# A nanobody against a DUF1488 domain-containing protein

Our target is a DUF1488 domain-containing protein: MKSIEFPAGTPRYCAADLTLTCTASVDGTYACYAVTAEALEEHFGARSWRQEDLLQAMETHRGTIEDMARSLFKLTDSHDIVLRSGHFRFGM

Our starting nanobody, numbered sequentially like the target, is: QLQLVESGGGLVQAGGSMRLSCAASGTISDYIVGWHRQAPGKQRELVAKIVGGRIGYDDSVKGRFTISRDNTKNTVYLQMNSLKVEDTAVYYCAALHLRDPDDDYWGQGTQVTVSS

Co-folded model of the target and the binder:
């Protein structure tokens, strides 16, 4: 079973990609995941795609977002994943 | 193109049990797979989902329904126990690929009818 951890920290905003990026650790090795602005707006209540609104949505729903990131890290061999709106379309 | 075929639906008395199967045309280990249902006059709703070892249930079925997956048979199951008339619906299997989740795949549905 992979050991997946999510250190506390402020996500990094990337205006060019319209994402928030967070660090993670997979079996003690550096990893990261990004969450798209579209996903934060459609599923997590971001009021706009401005950095402040994306960060607020991410922080309010961080547990749910981390749960999906954990699933992708567990099921893929990638240490650099992107969570898009489609990943949350089935809910929960 | 992944194809999904549901089976196992039919008529059952309230309090009874039924198992639905969703057979996939290919490997499903890297998909999010969910069972959805649509009752007459209602919107389609997620009932249960499985992604890797993580499972989620709608509160209305928690404790009564169990989702499971057999990757060697490319099949996902929904075991439905303690069925209620309110569980009457067409049940759909759906999947989306973790690397390309903007495309989803749906089965044609299987009718489950729970009689009192």
């Amino acid at each position: 079973m992979k050991s997946i951890e999510f250190p506390a920290g402020t996500p990094r905003y990337c205006a060019a990609d319209l994402t928030l990026t967070c660090t993670a650790s997979v079996d003690g090795t550096y990893a990261c995941y990004a969450v798209t602005a579209e996903a934060l707006e459609e599923h997590f209540g971001a009021r706009s795609w401005r950095q402040e609104d994306l960060l607020q949505a991410m922080e309010t729903h961080r547990g749910t977002i981390e749960d999906m990131a954990r699933s992708l890290f567990k099921l893929t061999d990638s240490h650099d994943i992107v969570l898009r709106s489609g990943h949350f379309r089935f809910g929960m | 193109q992944l194809q999904l075929v549901e089976s196992g639906g039919g008529l059952v008395q309230a309090g009874g049990s039924m198992r639905l199967s969703c057979a996939a045309s290919g490997t499903i280990s890297d998909y999010i797979v969910g069972w959805h249902r649509q009752a007459p006059g209602k919107q389609r709703e997620l009932v249960a989902k499985i992604v890797g070892g993580r499972i989620g249930y709608d509160d209305s079925v928690k404790g009564r329904f169990t989702i499971s997956r057999d990757n060697t048979k490319n099949t996902v199951y929904l075991q439905m126990n303690s069925l209620k008339v309110e569980d009457t619906a067409v049940y759909y299997c759906a999947a989306l690929h973790l690397r390309d989740p903007d495309d989803d795949y749906w089965g044609q549905g299987t009718q489950v009818t729970v009689s009192s």

Every structure here is computed, and every effect on binding is a prediction from the modelled interface, not a measurement.

## Side chains of CDR3 and CDR2

We begin in the nanobody's CDR3 with p.Arg99Leu, which ties with the starting design in silico. Arg99 only grazes the target's Thr76 and Arg84, and leucine only grazes its Leu75. Elsewhere, binder Val51 leaves target Ser71 at no apparent cost. The start remains the running best.

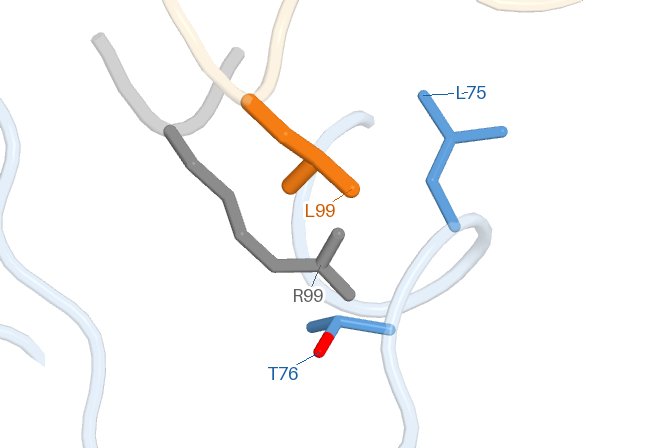
The p.Arg99Leu swap, with the old side chain in gray, the new one in orange, and target Leu75 and Thr76 in blue. The close-ups each come from a single predicted structure, whose polar contacts are dashed; only those that persist from model to model count as bonds in the text.

In CDR2, p.Arg54Phe also comes out about even. Arg54 forms a salt bridge with target Asp67, but sits near the like charge of target Arg70. Phenylalanine merely brushes the target's Asp67 and Ser71. Perhaps losing an attraction and losing a repulsion roughly cancel.

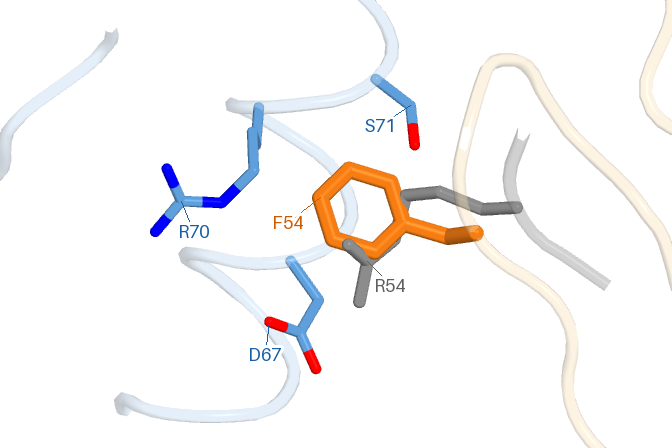
The p.Arg54Phe swap beside target Asp67, Arg70 and Ser71.

Our next mutant, p.Ala94Met at the base of CDR3, underperforms in silico. Alanine rests against target Phe90, whereas with methionine the complex cannot be placed reliably. We might infer that the longer side chain lacks room beside the ring.

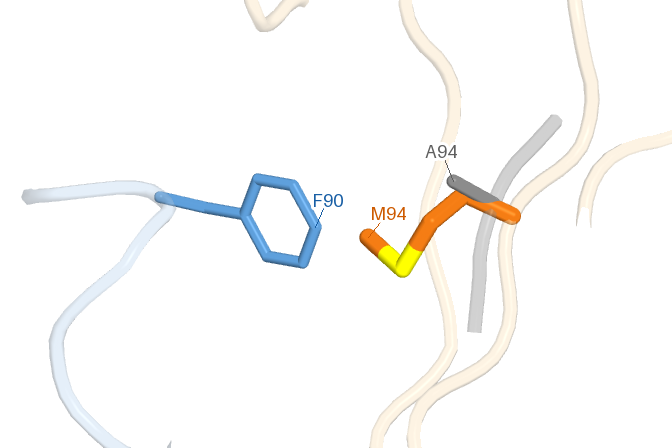
The p.Ala94Met swap with target Phe90.

Back in CDR2, p.Arg54Gly performs much like the running best. Glycine gives up the salt bridge to target Asp67 and makes no lasting contact, while binder Asp102 gains a backbone hydrogen bond to target Arg89. In this design, the arginine seems dispensable.

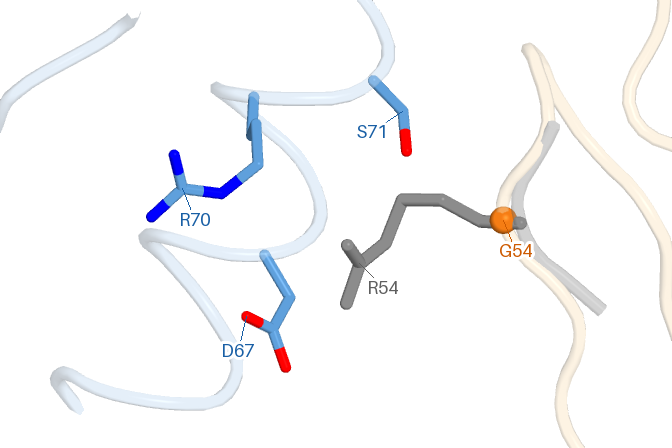
The p.Arg54Gly swap near target Asp67, Arg70 and Ser71.

One position earlier, p.Gly53Asp outperforms the start by a wide margin in silico. Yet neither glycine nor aspartate holds a steady contact with the target, so we look elsewhere. Binder Arg99 now meets target Thr76, binder Asp102 gains its backbone bond to target Arg89, and binder Arg54 is no longer close to target Arg70. Meanwhile, binder Ile32 and Val51 let go of target Phe90 and Ser71, respectively.

Replacing a flexible glycine may favor a useful loop shape, although the contacts don't establish that. We carry this swap forward in the new running best.

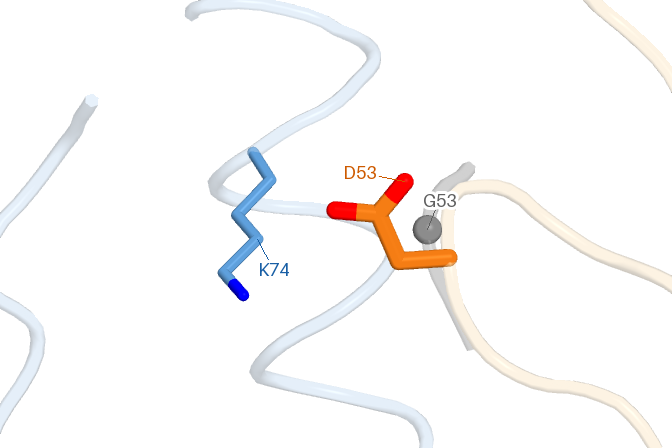
The p.Gly53Asp swap with target Lys74.

## Along the CDR3 loop

On that background, p.Leu98Met underperforms in silico. Leucine lies against target Leu75 and makes a backbone hydrogen bond to target His87. Methionine keeps both and also reaches the target's Ser71 and Leu72. However, binder Arg54 loses a hydrogen bond to Ser71, and binder Arg99 leaves target Thr76. The extra reach may come at its neighbors' expense.

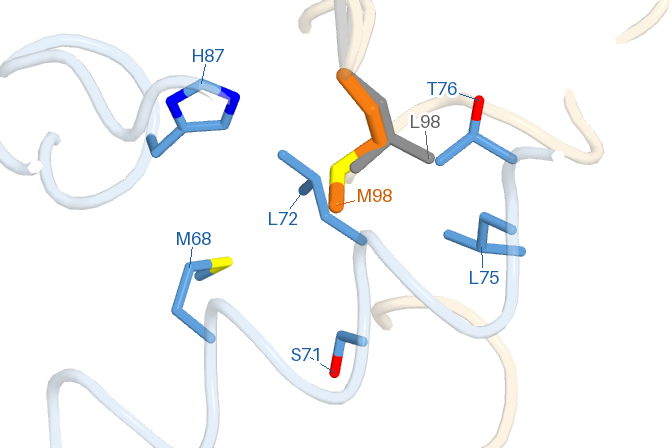
The p.Leu98Met swap among target Met68, Ser71, Leu72, Leu75, Thr76 and His87.

Now take p.Asp103Trp, which heavily underperforms the running best in silico. Both side chains only skim target Arg89, so direct contact explains little. The binder does lose the Arg54 bond to target Ser71, the Arg99 contact with target Thr76, and the Asp102 backbone bond to Arg89. The bulky ring may be disturbing the loop.

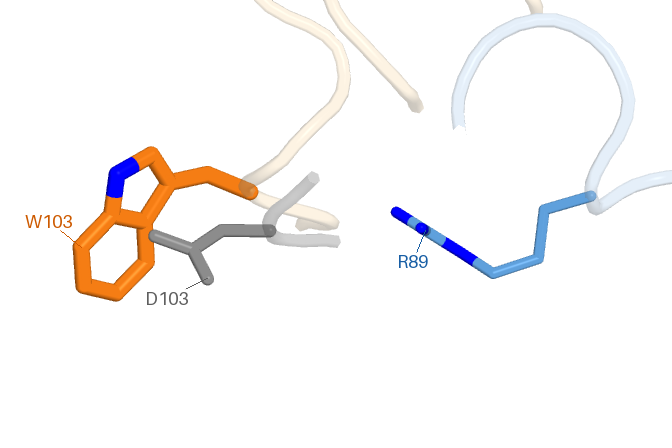
The p.Asp103Trp swap beside target Arg89.

With p.Pro101Gln, the mutant again underperforms by a long way in silico. Proline nestles against the target's Arg84, Gly86 and His87, with a backbone hydrogen bond to its Arg89. Glutamine instead makes a backbone bond to Arg84, and the nanobody shifts, taking its Ile32 off target Met68 and His87. Proline's rigid ring probably both shapes the loop and fits this surface.

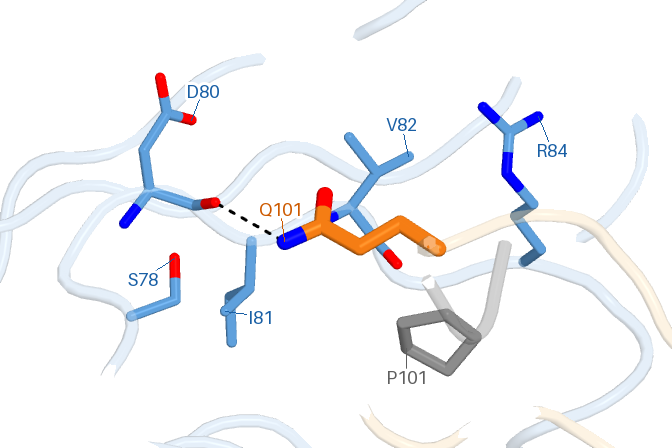
The p.Pro101Gln swap, with the old binder laid onto the new pose, near target Ser78, Asp80, Ile81, Val82 and Arg84.

What about p.Leu96Ser? It underperforms severely in silico. Leucine presses against target Arg89 and Phe90, while the small, polar serine holds on to nothing. The nanobody moves and finds other contacts, but its framework His36 loses Phe90. Nonpolar bulk at position 96 appears to help anchor the pose.

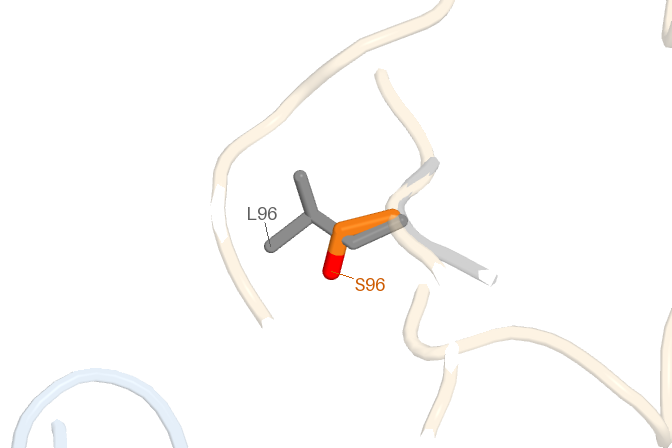
The p.Leu96Ser swap, with the old binder laid onto the new pose and no target residue close enough to draw.

## Facing the target's Leu75 helix and C-terminal end

Turning to CDR2, we find that p.Gly52Ser greatly underperforms in silico. Glycine hardly reaches target Leu75, and serine makes fuller contact, while binder Val51 and Asp53 pick up target Ser71 and Lys74. Against that, the binder's Arg54, Arg99 and Asp102 lose their links to target Ser71, Thr76 and Arg89. That trade may be the cost.

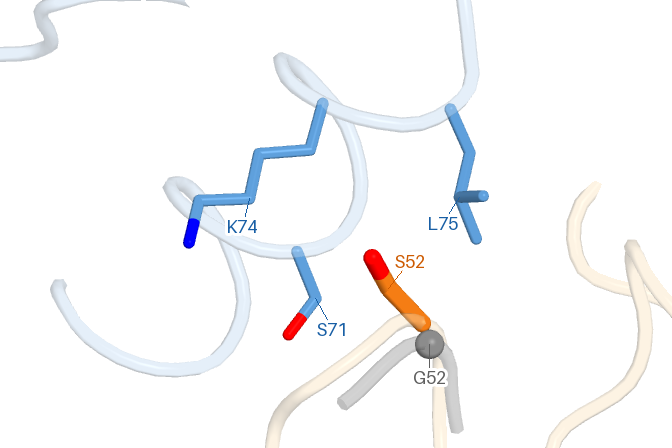
The p.Gly52Ser swap with target Ser71, Lys74 and Leu75.

The charge reversal p.Lys49Glu, also in CDR2, underperforms sharply in silico. Lysine donates hydrogen bonds to the backbone of target Phe90 and Gly91 and lies along target Met92. The glutamate mutant yields no trustworthy pose. A likely reason is that a carboxylate cannot donate those bonds to backbone carbonyls.

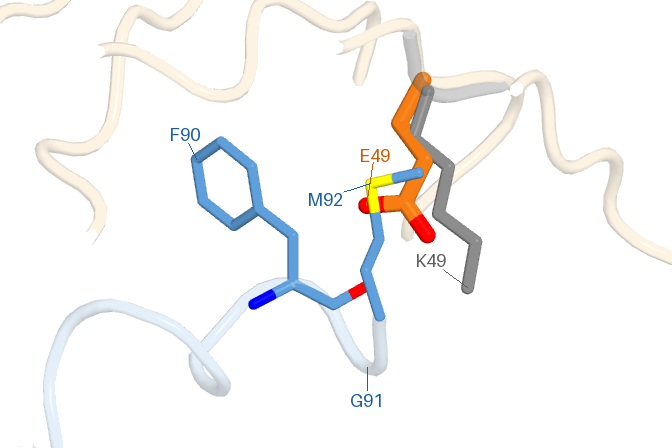
The p.Lys49Glu mutant laid onto the earlier design's pose, with target Phe90, Gly91 and Met92.

In CDR3, p.Leu96Ile outperforms the running best in silico. Isoleucine touches the same target residues as leucine, Arg89 and Phe90, so the contacts alone don't explain the gain. It keeps the nonpolar bulk that serine lacks, and branching nearer the backbone may improve the fit. The running best becomes p.Gly53Asp+p.Leu96Ile.

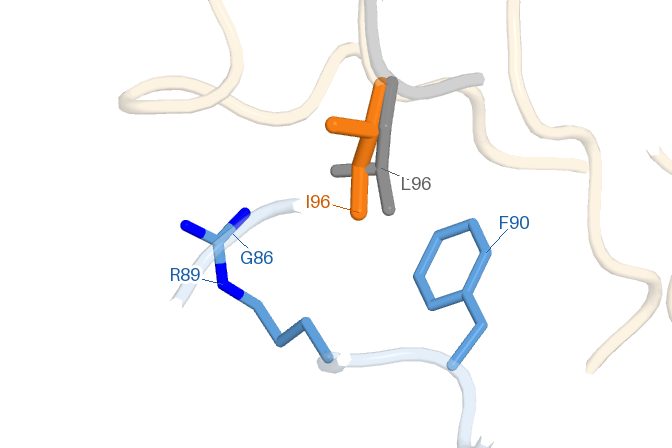
The p.Leu96Ile swap beside target Gly86, Arg89 and Phe90.

Added to that pair, p.Val51Tyr in CDR2 underperforms in silico. Valine by now sits against target Met92, whereas tyrosine meets target Leu75 in a shifted pose. Binder Ile32 trades the target's Met68 and His87 for Met92. The larger ring may not fit the earlier arrangement.

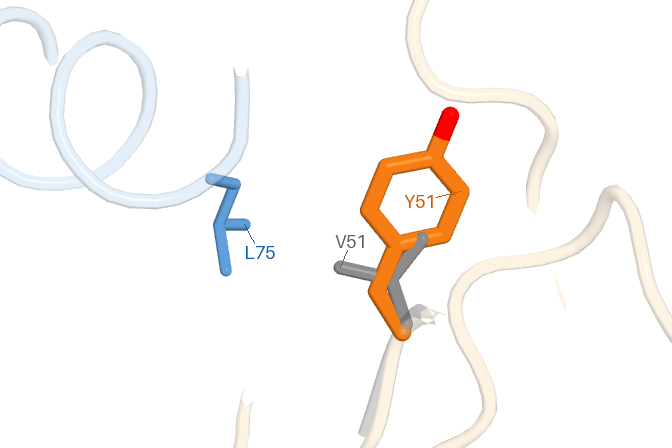
The p.Val51Tyr swap near target Leu75, with the old binder laid onto the new pose.

Reversing a CDR3 charge with p.Asp103Arg leaves the prediction about where it is. Like aspartate, arginine makes only glancing contact with target Arg89. This suggests that tryptophan's trouble here comes from its shape or aromatic character rather than the missing negative charge. We keep aspartate.

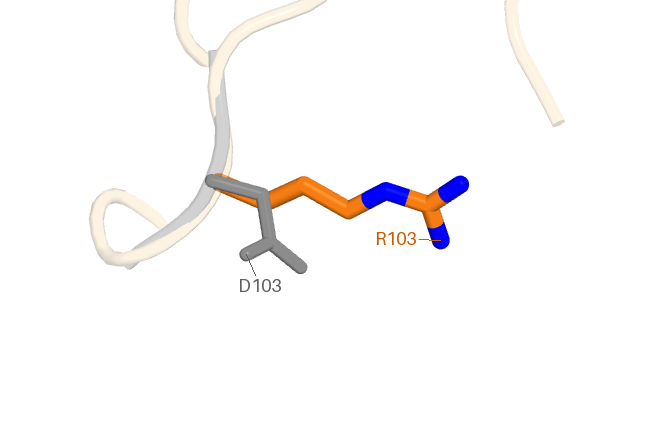
The p.Asp103Arg swap, with no target residue near enough to draw.

The CDR2 mutant p.Gly52Val draws level with the running best in silico, so glycine stays. Valine exchanges a faint touch on target Leu75 for packing against target Ser71. Binder Asp30, Val51 and Asp53 gain target Leu75, Met68 and Lys74, while binder Arg99 loses target Thr76. A side chain can evidently fit here, and why serine fares so differently, on the earlier background, remains unclear.

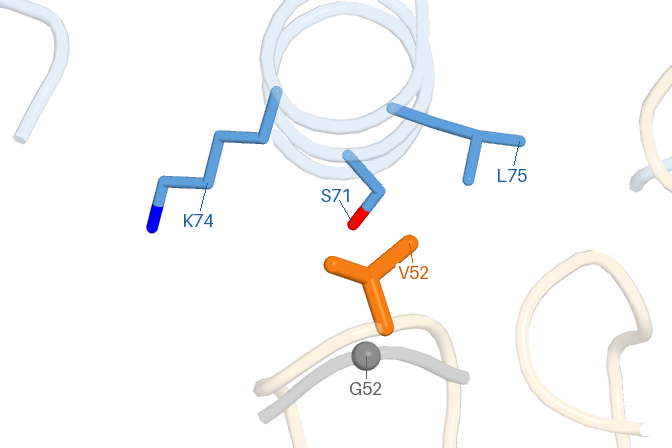
The p.Gly52Val swap with target Ser71, Lys74 and Leu75.

Nearby, p.Lys49Ile underperforms in silico. Isoleucine preserves the contact with target Met92 but cannot hydrogen-bond to the backbone of target Phe90 and Gly91. Packing alone seems not to replace what lysine supplies.

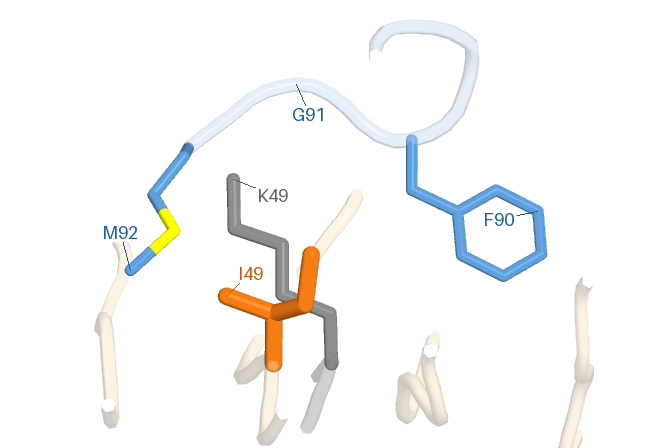
The p.Lys49Ile swap beside target Phe90, Gly91 and Met92.

At the same position, p.Lys49Asp also underperforms the running best in silico. Aspartate retains target Met92 and forfeits the same backbone bonds, while target Ser71 gains binder Val51 and loses its bond to binder Arg54. Glutamate, isoleucine and aspartate all lack a positively charged donor, which plausibly explains their shared direction.

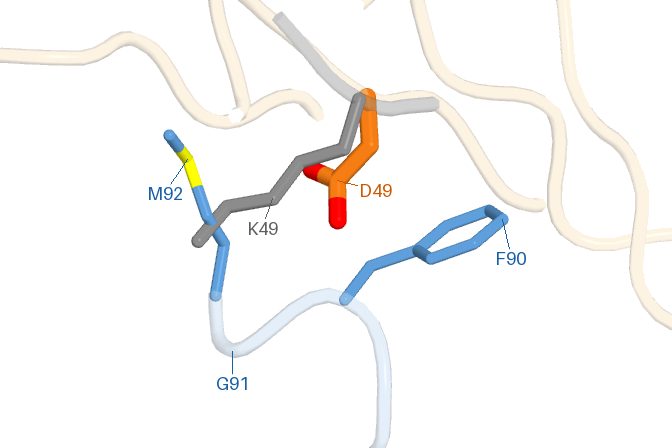
The p.Lys49Asp swap beside target Phe90, Gly91 and Met92.

## The whole interface

Our overall best is p.Gly53Asp+p.Leu96Ile, which far outperforms the start in silico and has a confidently predicted interface.

Its sequence is: QLQLVESGGGLVQAGGSMRLSCAASGTISDYIVGWHRQAPGKQRELVAKIVGDRIGYDDSVKGRFTISRDNTKNTVYLQMNSLKVEDTAVYYCAAIHLRDPDDDYWGQGTQVTVSS

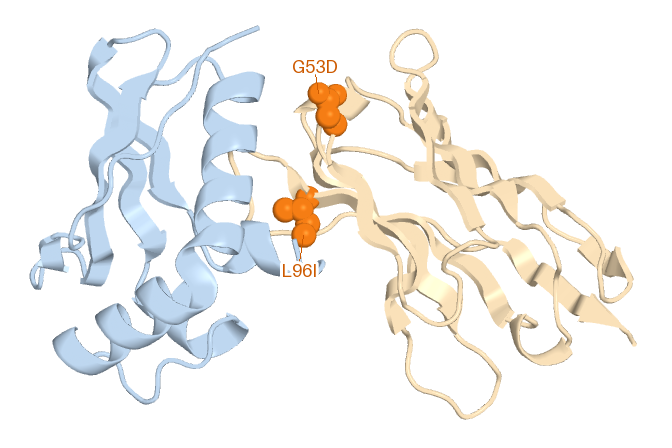
The final complex, with the target in pale blue, the binder in pale orange, and the side chains of p.Gly53Asp+p.Leu96Ile as orange spheres.

So what does this target want? The predictions favor a snug seat for its Phe90, built from binder Ile32, His36, Leu46, Ala94 and Ile96. They prefer small alanine to methionine at 94, and a branched, nonpolar side chain at 96, with isoleucine ahead of leucine.

Around that seat, they favor binder Lys49 as a donor to the target's C-terminal backbone, Pro101 against target Arg84, Gly86 and His87, and Leu98 on target Leu75. Binder Asp104 adds a salt bridge to target Arg89, though no mutant tests it. Aspartate at binder position 53 brings the largest predicted gain without any steady contact, while positions 54 and 99 tolerate the swaps tried on the starting design.

On the binder, the predictions argue against acidic or purely nonpolar residues at 49, large aromatics at 51 and 103, serine at 52 or 96, methionine at 98 and glutamine at 101. Above all, they favor keeping the surrounding contacts in place over simply giving one side chain more to touch.